# Design review: a helical minibinder for a bacterial methyltransferase domain

The target is a bacterial protein containing a methyltransferase domain.

Target sequence: MTTRYEAAYRTPGYYWGKLPSKTCFKVLELMPPGRPLRLLDIGCGEGRNAVFFAWNGYHVSAFDLSKTGVDKTRALAGEAGVEIDVFQADLVGYRLDEPYDILYASGVLQYIPPELREEVLGNYQAFTAPNGLNVLNVFVHKPFIPRAPDGEDTAHAWVSGELFTHYRDWKLELCSEEIMDCTSGGVPHQHAIDRMIARKVA

The site combines a helical surface, including Phe25, Trp55 and Glu79, with the loop running from Gly13 to Pro20. The binder has 71 residues and meets this site mainly with its second helix.

Starting binder sequence: HMTKKEFKAQARKYYDTFVANASEVLDKIERDLDILTDEQLAVLLQSIKTYEFAFNLQIKILKKEYKESQQ

A model of the two together, with the target as the first chain:
Amino acid sequence: MTTRYEAAYRTPGYYWGKLPSKTCFKVLELMPPGRPLRLLDIGCGEGRNAVFFAWNGYHVSAFDLSKTGVDKTRALAGEAGVEIDVFQADLVGYRLDEPYDILYASGVLQYIPPELREEVLGNYQAFTAPNGLNVLNVFVHKPFIPRAPDGEDTAHAWVSGELFTHYRDWKLELCSEEIMDCTSGGVPHQHAIDRMIARKVA
Amino acid sequence: HMTKKEFKAQARKYYDTFVANASEVLDKIERDLDILTDEQLAVLLQSIKTYEFAFNLQIKILKKEYKESQQ
Repeated sequence: MTTRYEAAYRTPGYYWGKLPSKTCFKVLELMPPGRPLRLLDIGCGEGRNAVFFAWNGYHVSAFDLSKTGVDKTRALAGEAGVEIDVFQADLVGYRLDEPYDILYASGVLQYIPPELREEVLGNYQAFTAPNGLNVLNVFVHKPFIPRAPDGEDTAHAWVSGELFTHYRDWKLELCSEEIMDCTSGGVPHQHAIDRMIARKVA
Repeated sequence: HMTKKEFKAQARKYYDTFVANASEVLDKIERDLDILTDEQLAVLLQSIKTYEFAFNLQIKILKKEYKESQQ
């Protein structure tokens, strides 16, 4: 009955054809992989950024809560001819137990309950190698931006600037706040986003 | 069902995006030309290669979608 509508699937070229984020290119500039630097993509989704990093010579591990995301990341890596260590995990409960040169998390930290933020970020910080990067962004609350239609980005919205305060002892290579348009959930809306690239000096 | 015309139109959008992004890298090279080291230049050139890789992958996947739409 609904086969044609469901078979029209999320424009596959859209998912596979999206470029990596501009932040990924900034990472390449700030920490080029002269050796195979270890990178963890936290909440990798369908793997676009992870494949970008792997193709550029980073040694990439990636995880997502969604089995579909993990499977699509593996498929994209195969199409691209790169290797990525992809696994299923929930970022809320997952804790790093080995060091990485770069931790990358985009669009996923809103799932961390506020009471766990210090513990999660403290774990990320502890398992970042000397001179390594934490590349993070968070949705932040603004009184002039309505809640997103799916509600997921506002369940645990961050306070504007809060992310940066966790990294005050690090070198902030990038520290910005912007408002971006989004169509997730099928309804146009906006997000306020704090973006950070922090370097562990020492 | 994707037509050949639709394939070409989408491929052109991917190509135009690659050109725009590569041009932005060239603009940065021009701005910093007097102070770029060889290593810094190599990183910027790698960015162009990455945009080309993304374009090639986009075309590969688009061709696969076209073929599947003919079945």

All structures and outcomes here are computed predictions about the interface, and none is measured. Each step modifies the running best, initially the starting design.

## The aromatic surface and its borders

Step 1 makes Tyr51→Phe and Phe53→Trp. The binder's Tyr51 rests on the target's Phe25, and Phe53 on the target's Trp55 and Ala80. In the model, the pair appears to impair binding severely, and it is dropped. No reliable pose emerges. The lost hydroxyl or the bulkier ring could each be responsible.

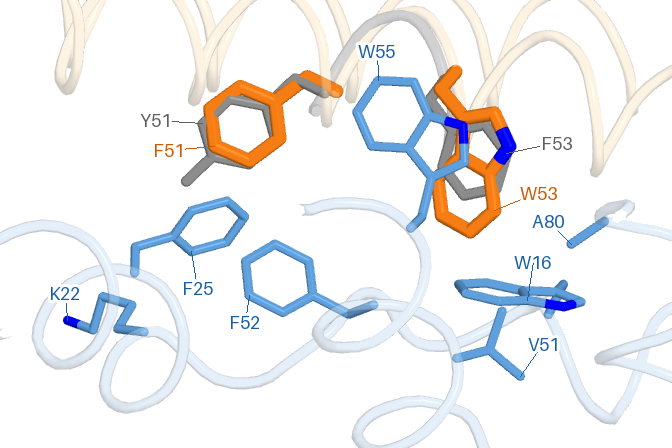
Phe53→Trp and Tyr51→Phe near the target's Phe25, Trp55 and Ala80, with old side chains gray, new ones orange and target residues blue. The close-ups each come from a single predicted structure, whose polar contacts are dashed; some don't hold up in repeat predictions, and the text doesn't count them.

Step 2 makes Ser47→Ile, Lys49→Arg and Gln58→Glu. Ser47 lies against the target's Phe25, Lys49 grazes its Trp55, and Gln58 hydrogen-bonds to the backbone of its Gly17. With these applied, predicted binding stays about the same, so the running best stands. Ile47 and Arg49 keep the old contacts. Glu58 trades its hydrogen bond for packing on the target's Lys18, and the binder's Asn21 loses its bond to the target's Lys22. Either these bonds matter little here or the changes offset one another.

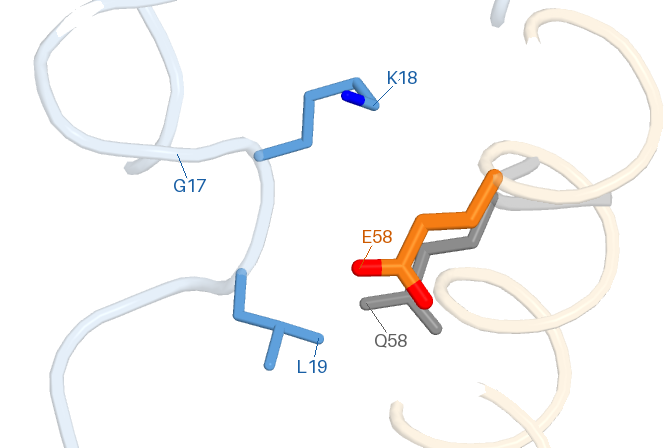
Gln58→Glu beside the target's Gly17, Lys18 and Leu19.

Step 3 makes Leu44→Thr, Leu57→Val and Lys60→Glu. Leu44 skims the target's Glu29, Leu57 packs against its Glu79 and Ala80, and Lys60 holds Glu79 by a salt bridge and a backbone hydrogen bond. If these are made, binding is likely to be far poorer, and they are discarded. The complex cannot be placed confidently. Acid facing acid at Glu79 is a plausible cause, though valine also shortens a packing side chain.

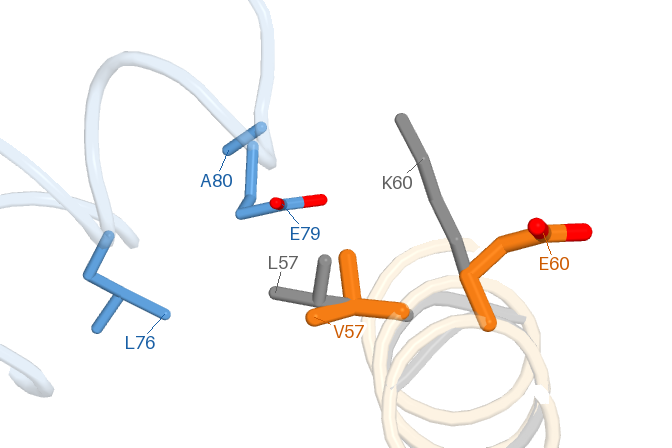
Leu57→Val and Lys60→Glu, overlaid on the earlier pose, near the target's Leu76, Glu79 and Ala80.

Step 4 makes Leu33→Phe and Leu44→His. Leu33, in a binder loop, has no steady target contact, and Leu44 only brushes the target's Glu29. The predicted advantage goes to the variant, which becomes the running best. Neither new residue adds a contact, and the binder's Val43 loses the target's Pro32, so the contacts do not explain the gain.

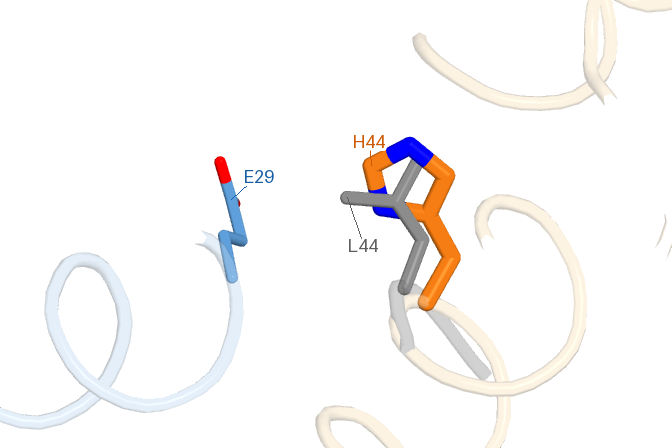
Leu44→His beside the target's Glu29.

## The polar contacts along the second helix

Step 5 makes Lys60→Leu, Lys64→Glu and Glu65→Asn. Both lysines form salt bridges with the target's Glu79, while Glu65 lies just within reach of its Tyr9 and Trp16. The result is a large loss of predicted affinity, and the variant is set aside. It has no dependable pose. As in step 3, positive charge near Glu79 gives way to negative charge, which suggests repulsion.

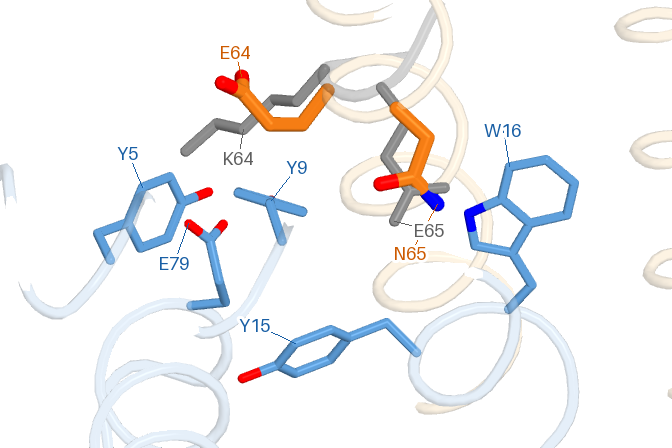
Glu65→Asn and Lys64→Glu, overlaid on the earlier pose, near the target's Tyr9, Trp16 and Glu79.

Step 6 makes Gln46→Glu and Glu65→Asp. Gln46 packs on the target's Leu28 and hydrogen-bonds to its Asn56, and Glu65 remains marginal. These substitutions sharply reduce predicted affinity and are not kept. No confident complex forms. Glutamate lacks glutamine's hydrogen-bond donor and may bring charge into a sheltered spot, while aspartate is less suited to a helix.

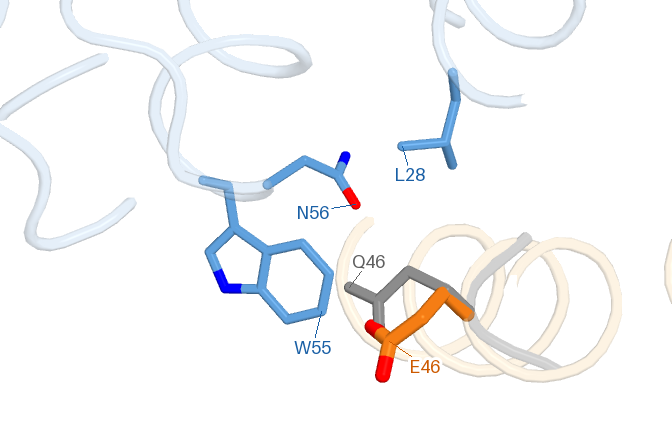
Gln46→Glu, overlaid on the earlier pose, near the target's Leu28, Trp55 and Asn56.

## The target's loop and the neighboring helices

Step 7 makes Leu62→Phe and Glu65→Leu. Leu62 has no consistent partner, and Glu65 grazes the target's Tyr9 and Trp16. Modeled binding appears essentially unaffected, and the running best is retained. Phe62 now reaches Tyr9, Leu65 packs on Trp16, and the binder's Lys28 gains a salt bridge to the target's Glu29. These contacts may be too peripheral to add much.

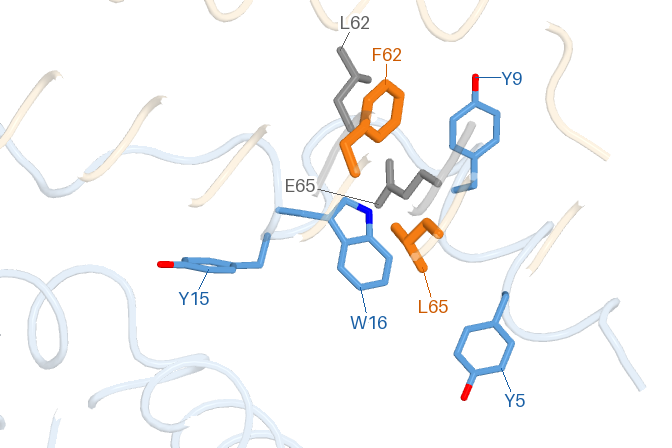
Glu65→Leu and Leu62→Phe near the target's Tyr9 and Trp16.

Step 8 makes Ser47→His, Lys49→Arg and Ala54→Phe. Ser47 sits on the target's Phe25, Lys49 brushes its Trp55, and Ala54 scarcely reaches its Leu19 and Pro20. With these applied, predicted binding strengthens, and all three are carried forward. Phe54 packs against the target's Leu19, Pro20, Val51 and Phe52, apparently filling a hydrophobic hollow that alanine leaves open. His47 keeps Phe25, hydrogen-bonds to its backbone and reaches the target's Glu29. Arg49 stays marginal, and the binder's Val43 and Gln46 leave the target's Leu28. The two new rings are the likeliest contributors, but neither is tested alone.

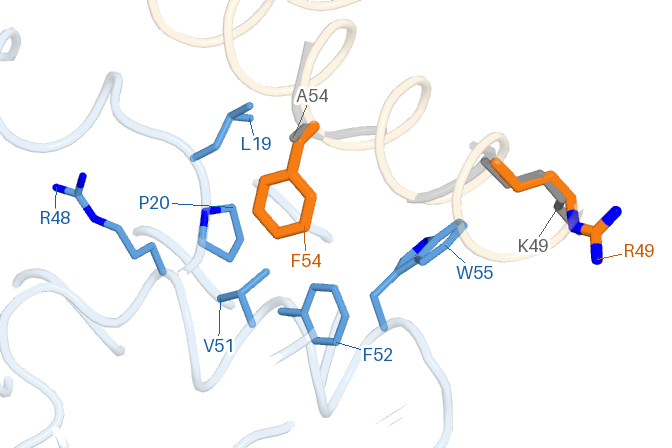
Ala54→Phe and Lys49→Arg near the target's Leu19, Pro20, Val51, Phe52 and Trp55.

Step 9 makes Arg49→Leu and Phe54→Pro. Arg49 skims the target's Trp55, and Phe54 occupies the hollow. If both are made, binding is likely to be much poorer, so neither is adopted. No credible pose results. Proline removes the ring and lacks the backbone NH a helix needs, making it the more probable cause.

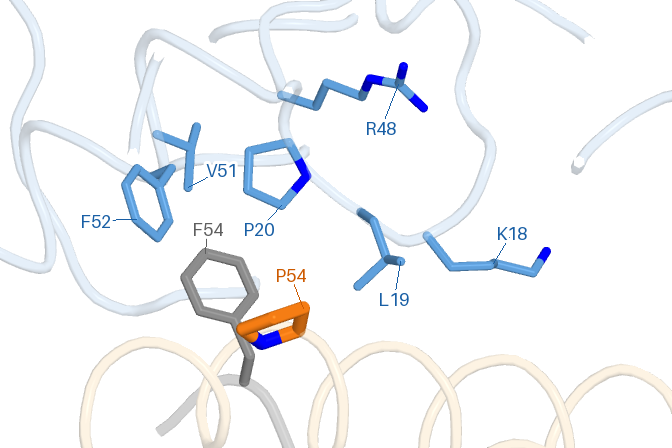
Phe54→Pro near the target's Leu19, Pro20, Val51 and Phe52.

Step 10 makes Tyr14→His and Phe53→Tyr. The binder's Tyr14, on its first helix, rests on the target's Gly17, and Phe53 packs on the target's Val51, Trp55 and Ala80. The predicted advantage lies with the running best by a wide margin. The variant's placement is uncertain. Histidine may cover the loop less well, or the added hydroxyl may fit poorly in a largely nonpolar patch.

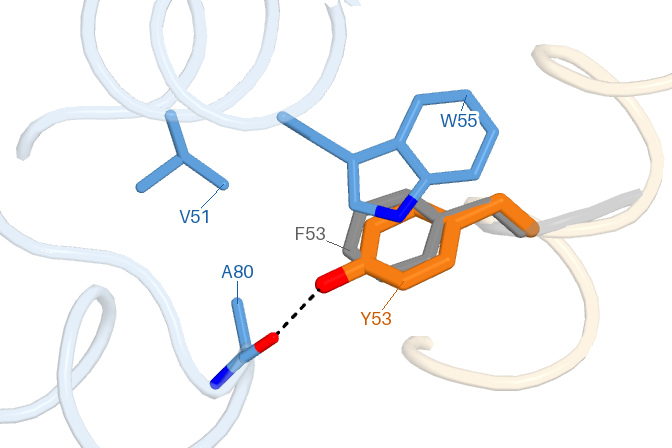
Phe53→Tyr beside the target's Val51, Trp55 and Ala80.

Step 11 makes Glu24→Val and Ile61→Val. Glu24 forms a salt bridge with the target's Lys22, and Ile61 packs on its Trp16. Predicted affinity falls steeply, and the pair is dropped. Val24 has no steady contact, and Val61 touches the target's Glu79 instead of Trp16. The binder's His47 switches its hydrogen bond from the target's Phe25 to Glu29, while the binder's Thr50 and Tyr51 lose their bonds to the target's Asn56 and Lys22. Such scattered changes suggest that the whole binder shifts.

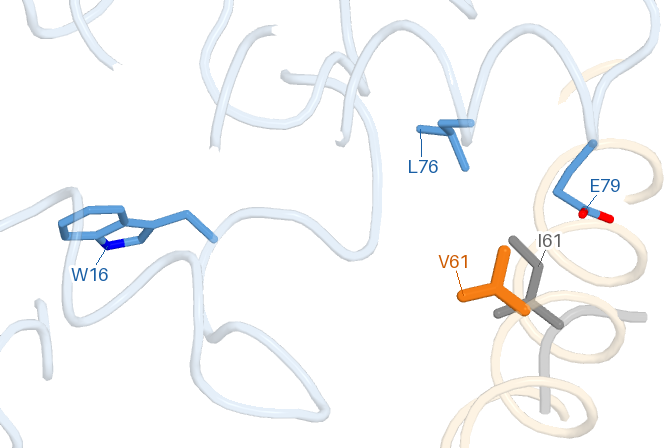
Ile61→Val near the target's Trp16, Leu76 and Glu79.

Step 12 makes Val43→Ala, Phe54→Leu and Leu57→Arg. Val43 touches the target's Glu29, Phe54 fills the hollow, and Leu57 packs on the target's Leu76, Glu79 and Ala80. The substitutions greatly reduce predicted affinity and are discarded. The model finds no trustworthy pose. Two side chains shrink and a third brings charge to a packing position, so lost hydrophobic fit is a reasonable explanation.

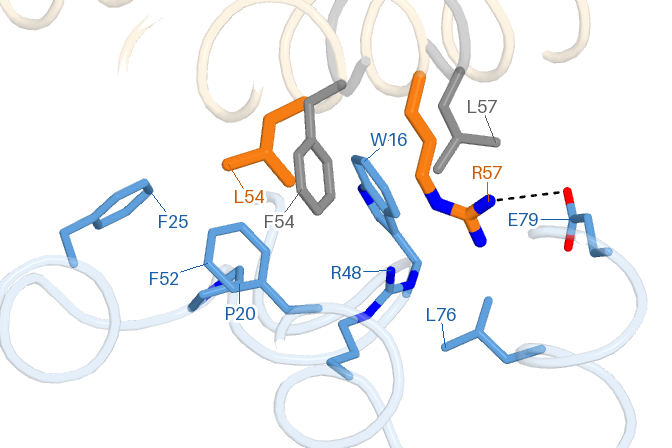
Phe54→Leu and Leu57→Arg near the target's Pro20, Phe52, Leu76 and Glu79.

Step 13 makes Phe53→Tyr and Gln58→His. Phe53 lies on the target's Val51, Trp55 and Ala80, and Gln58 bonds to the backbone of its Gly17. Modeled binding appears impaired, and the running best stays. Tyr53 gains a hydrogen bond to the Ala80 backbone but loses Val51. His58 only packs on Gly17, and the binder's Tyr51 loses its bond to the target's Lys22. The new bond seemingly fails to repay these losses. Since Tyr53 permits a pose here, it probably does not explain step 10 alone.

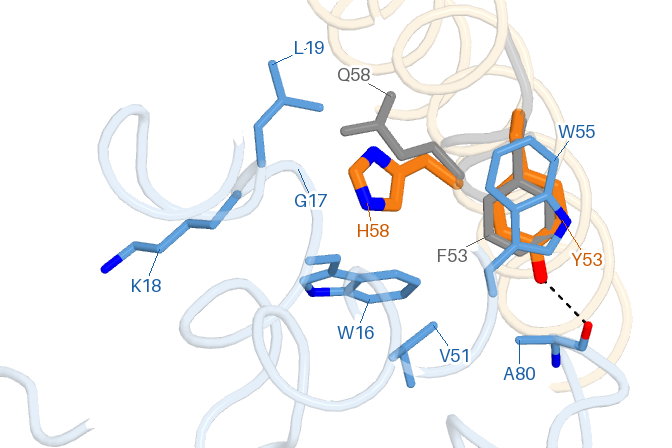
Phe53→Tyr and Gln58→His near the target's Gly17, Val51, Trp55 and Ala80.

## The edges of the site

Step 14 makes Gln46→Met, Arg49→Phe and Glu65→Ala. Gln46 hydrogen-bonds to the target's Asn56, Arg49 grazes its Trp55, and Glu65 now rests on its Gly13. With these applied, predicted binding weakens greatly, and they are not kept. Met46 packs on the target's Leu28 and Asn56 without the hydrogen bond, Phe49 remains marginal, and Ala65 loses steady contact. Together with step 6, this hints that position 46 needs a neutral amide, although both steps also alter Glu65.

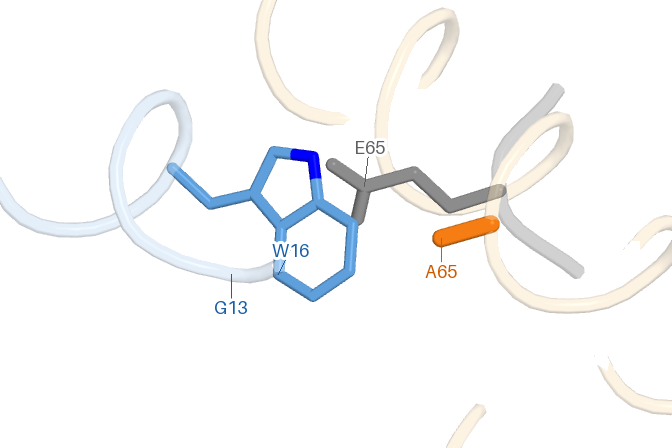
Glu65→Ala near the target's Gly13 and Trp16.

Step 15 makes Asp38→Glu and His44→Lys. Neither old residue touches the target steadily in the running best. If both are made, binding is likely to be better, and the variant becomes the running best. Glu38 still has no steady contact, but Lys44 forms a salt bridge with the target's Glu29. The long, positive side chain probably accounts for the gain, though it is not isolated.

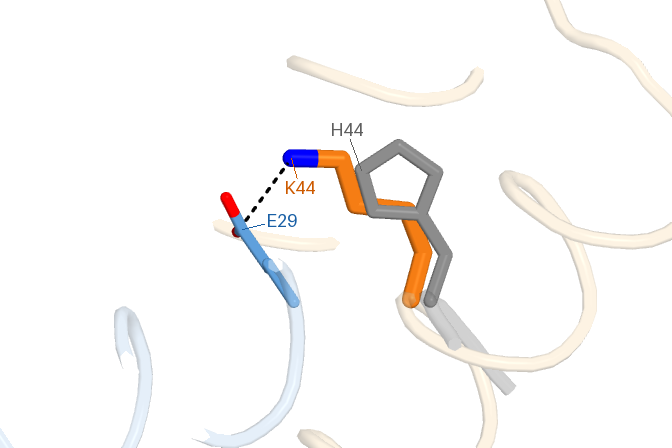
His44→Lys beside the target's Glu29.

## The interface as a whole

The best design overall is that of step 15, with a confidently modeled interface and far better predicted binding than the start. It carries Leu33→Phe, Asp38→Glu, Leu44→Lys, Ser47→His, Lys49→Arg and Ala54→Phe.

Final binder sequence: HMTKKEFKAQARKYYDTFVANASEVLDKIERDFDILTEEQLAVKLQHIRTYEFFFNLQIKILKKEYKESQQ

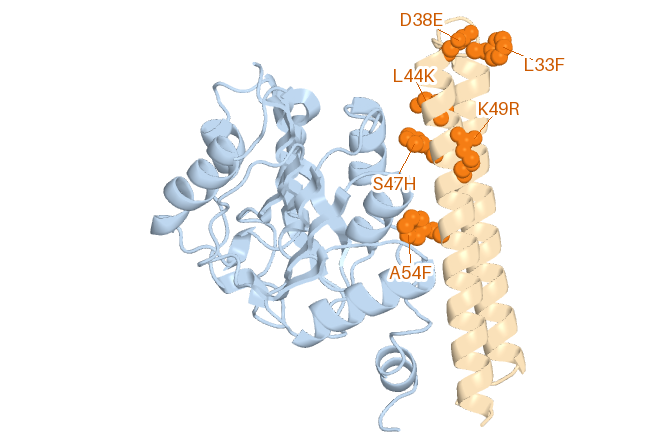
The final complex, with the target pale blue, the binder pale orange and side chains that differ from the start as orange spheres.

Every step combines substitutions, so preferences at single positions are inferences. The predictions favor a hydrophobic center on the binder's second helix: Phe54 in the target's Leu19, Pro20, Val51 and Phe52 hollow, Phe53 against its Trp55, and Leu57 against its Leu76 and Ala80. The binder's His47, Thr50 and Tyr51 cover the target's Phe25.

Around that center, they favor neutral hydrogen-bonding side chains, with the binder's Gln46 and Thr50 meeting the target's Asn56 and Tyr51 meeting its Lys22. The target's acids are best faced with lysines, at binder position 44 for Glu29 and at 60 and 64 for Glu79. The binder's Tyr14, Glu24 and Ile61 are worth keeping.

The predictions disfavor acids opposite the target's Glu79, proline within the binding helix, replacing the binder's Gln46 or Phe53, and smaller or charged residues at its positions 54 and 57. Extra hydrophobic bulk at binder positions 62 and 65 brings no predicted benefit.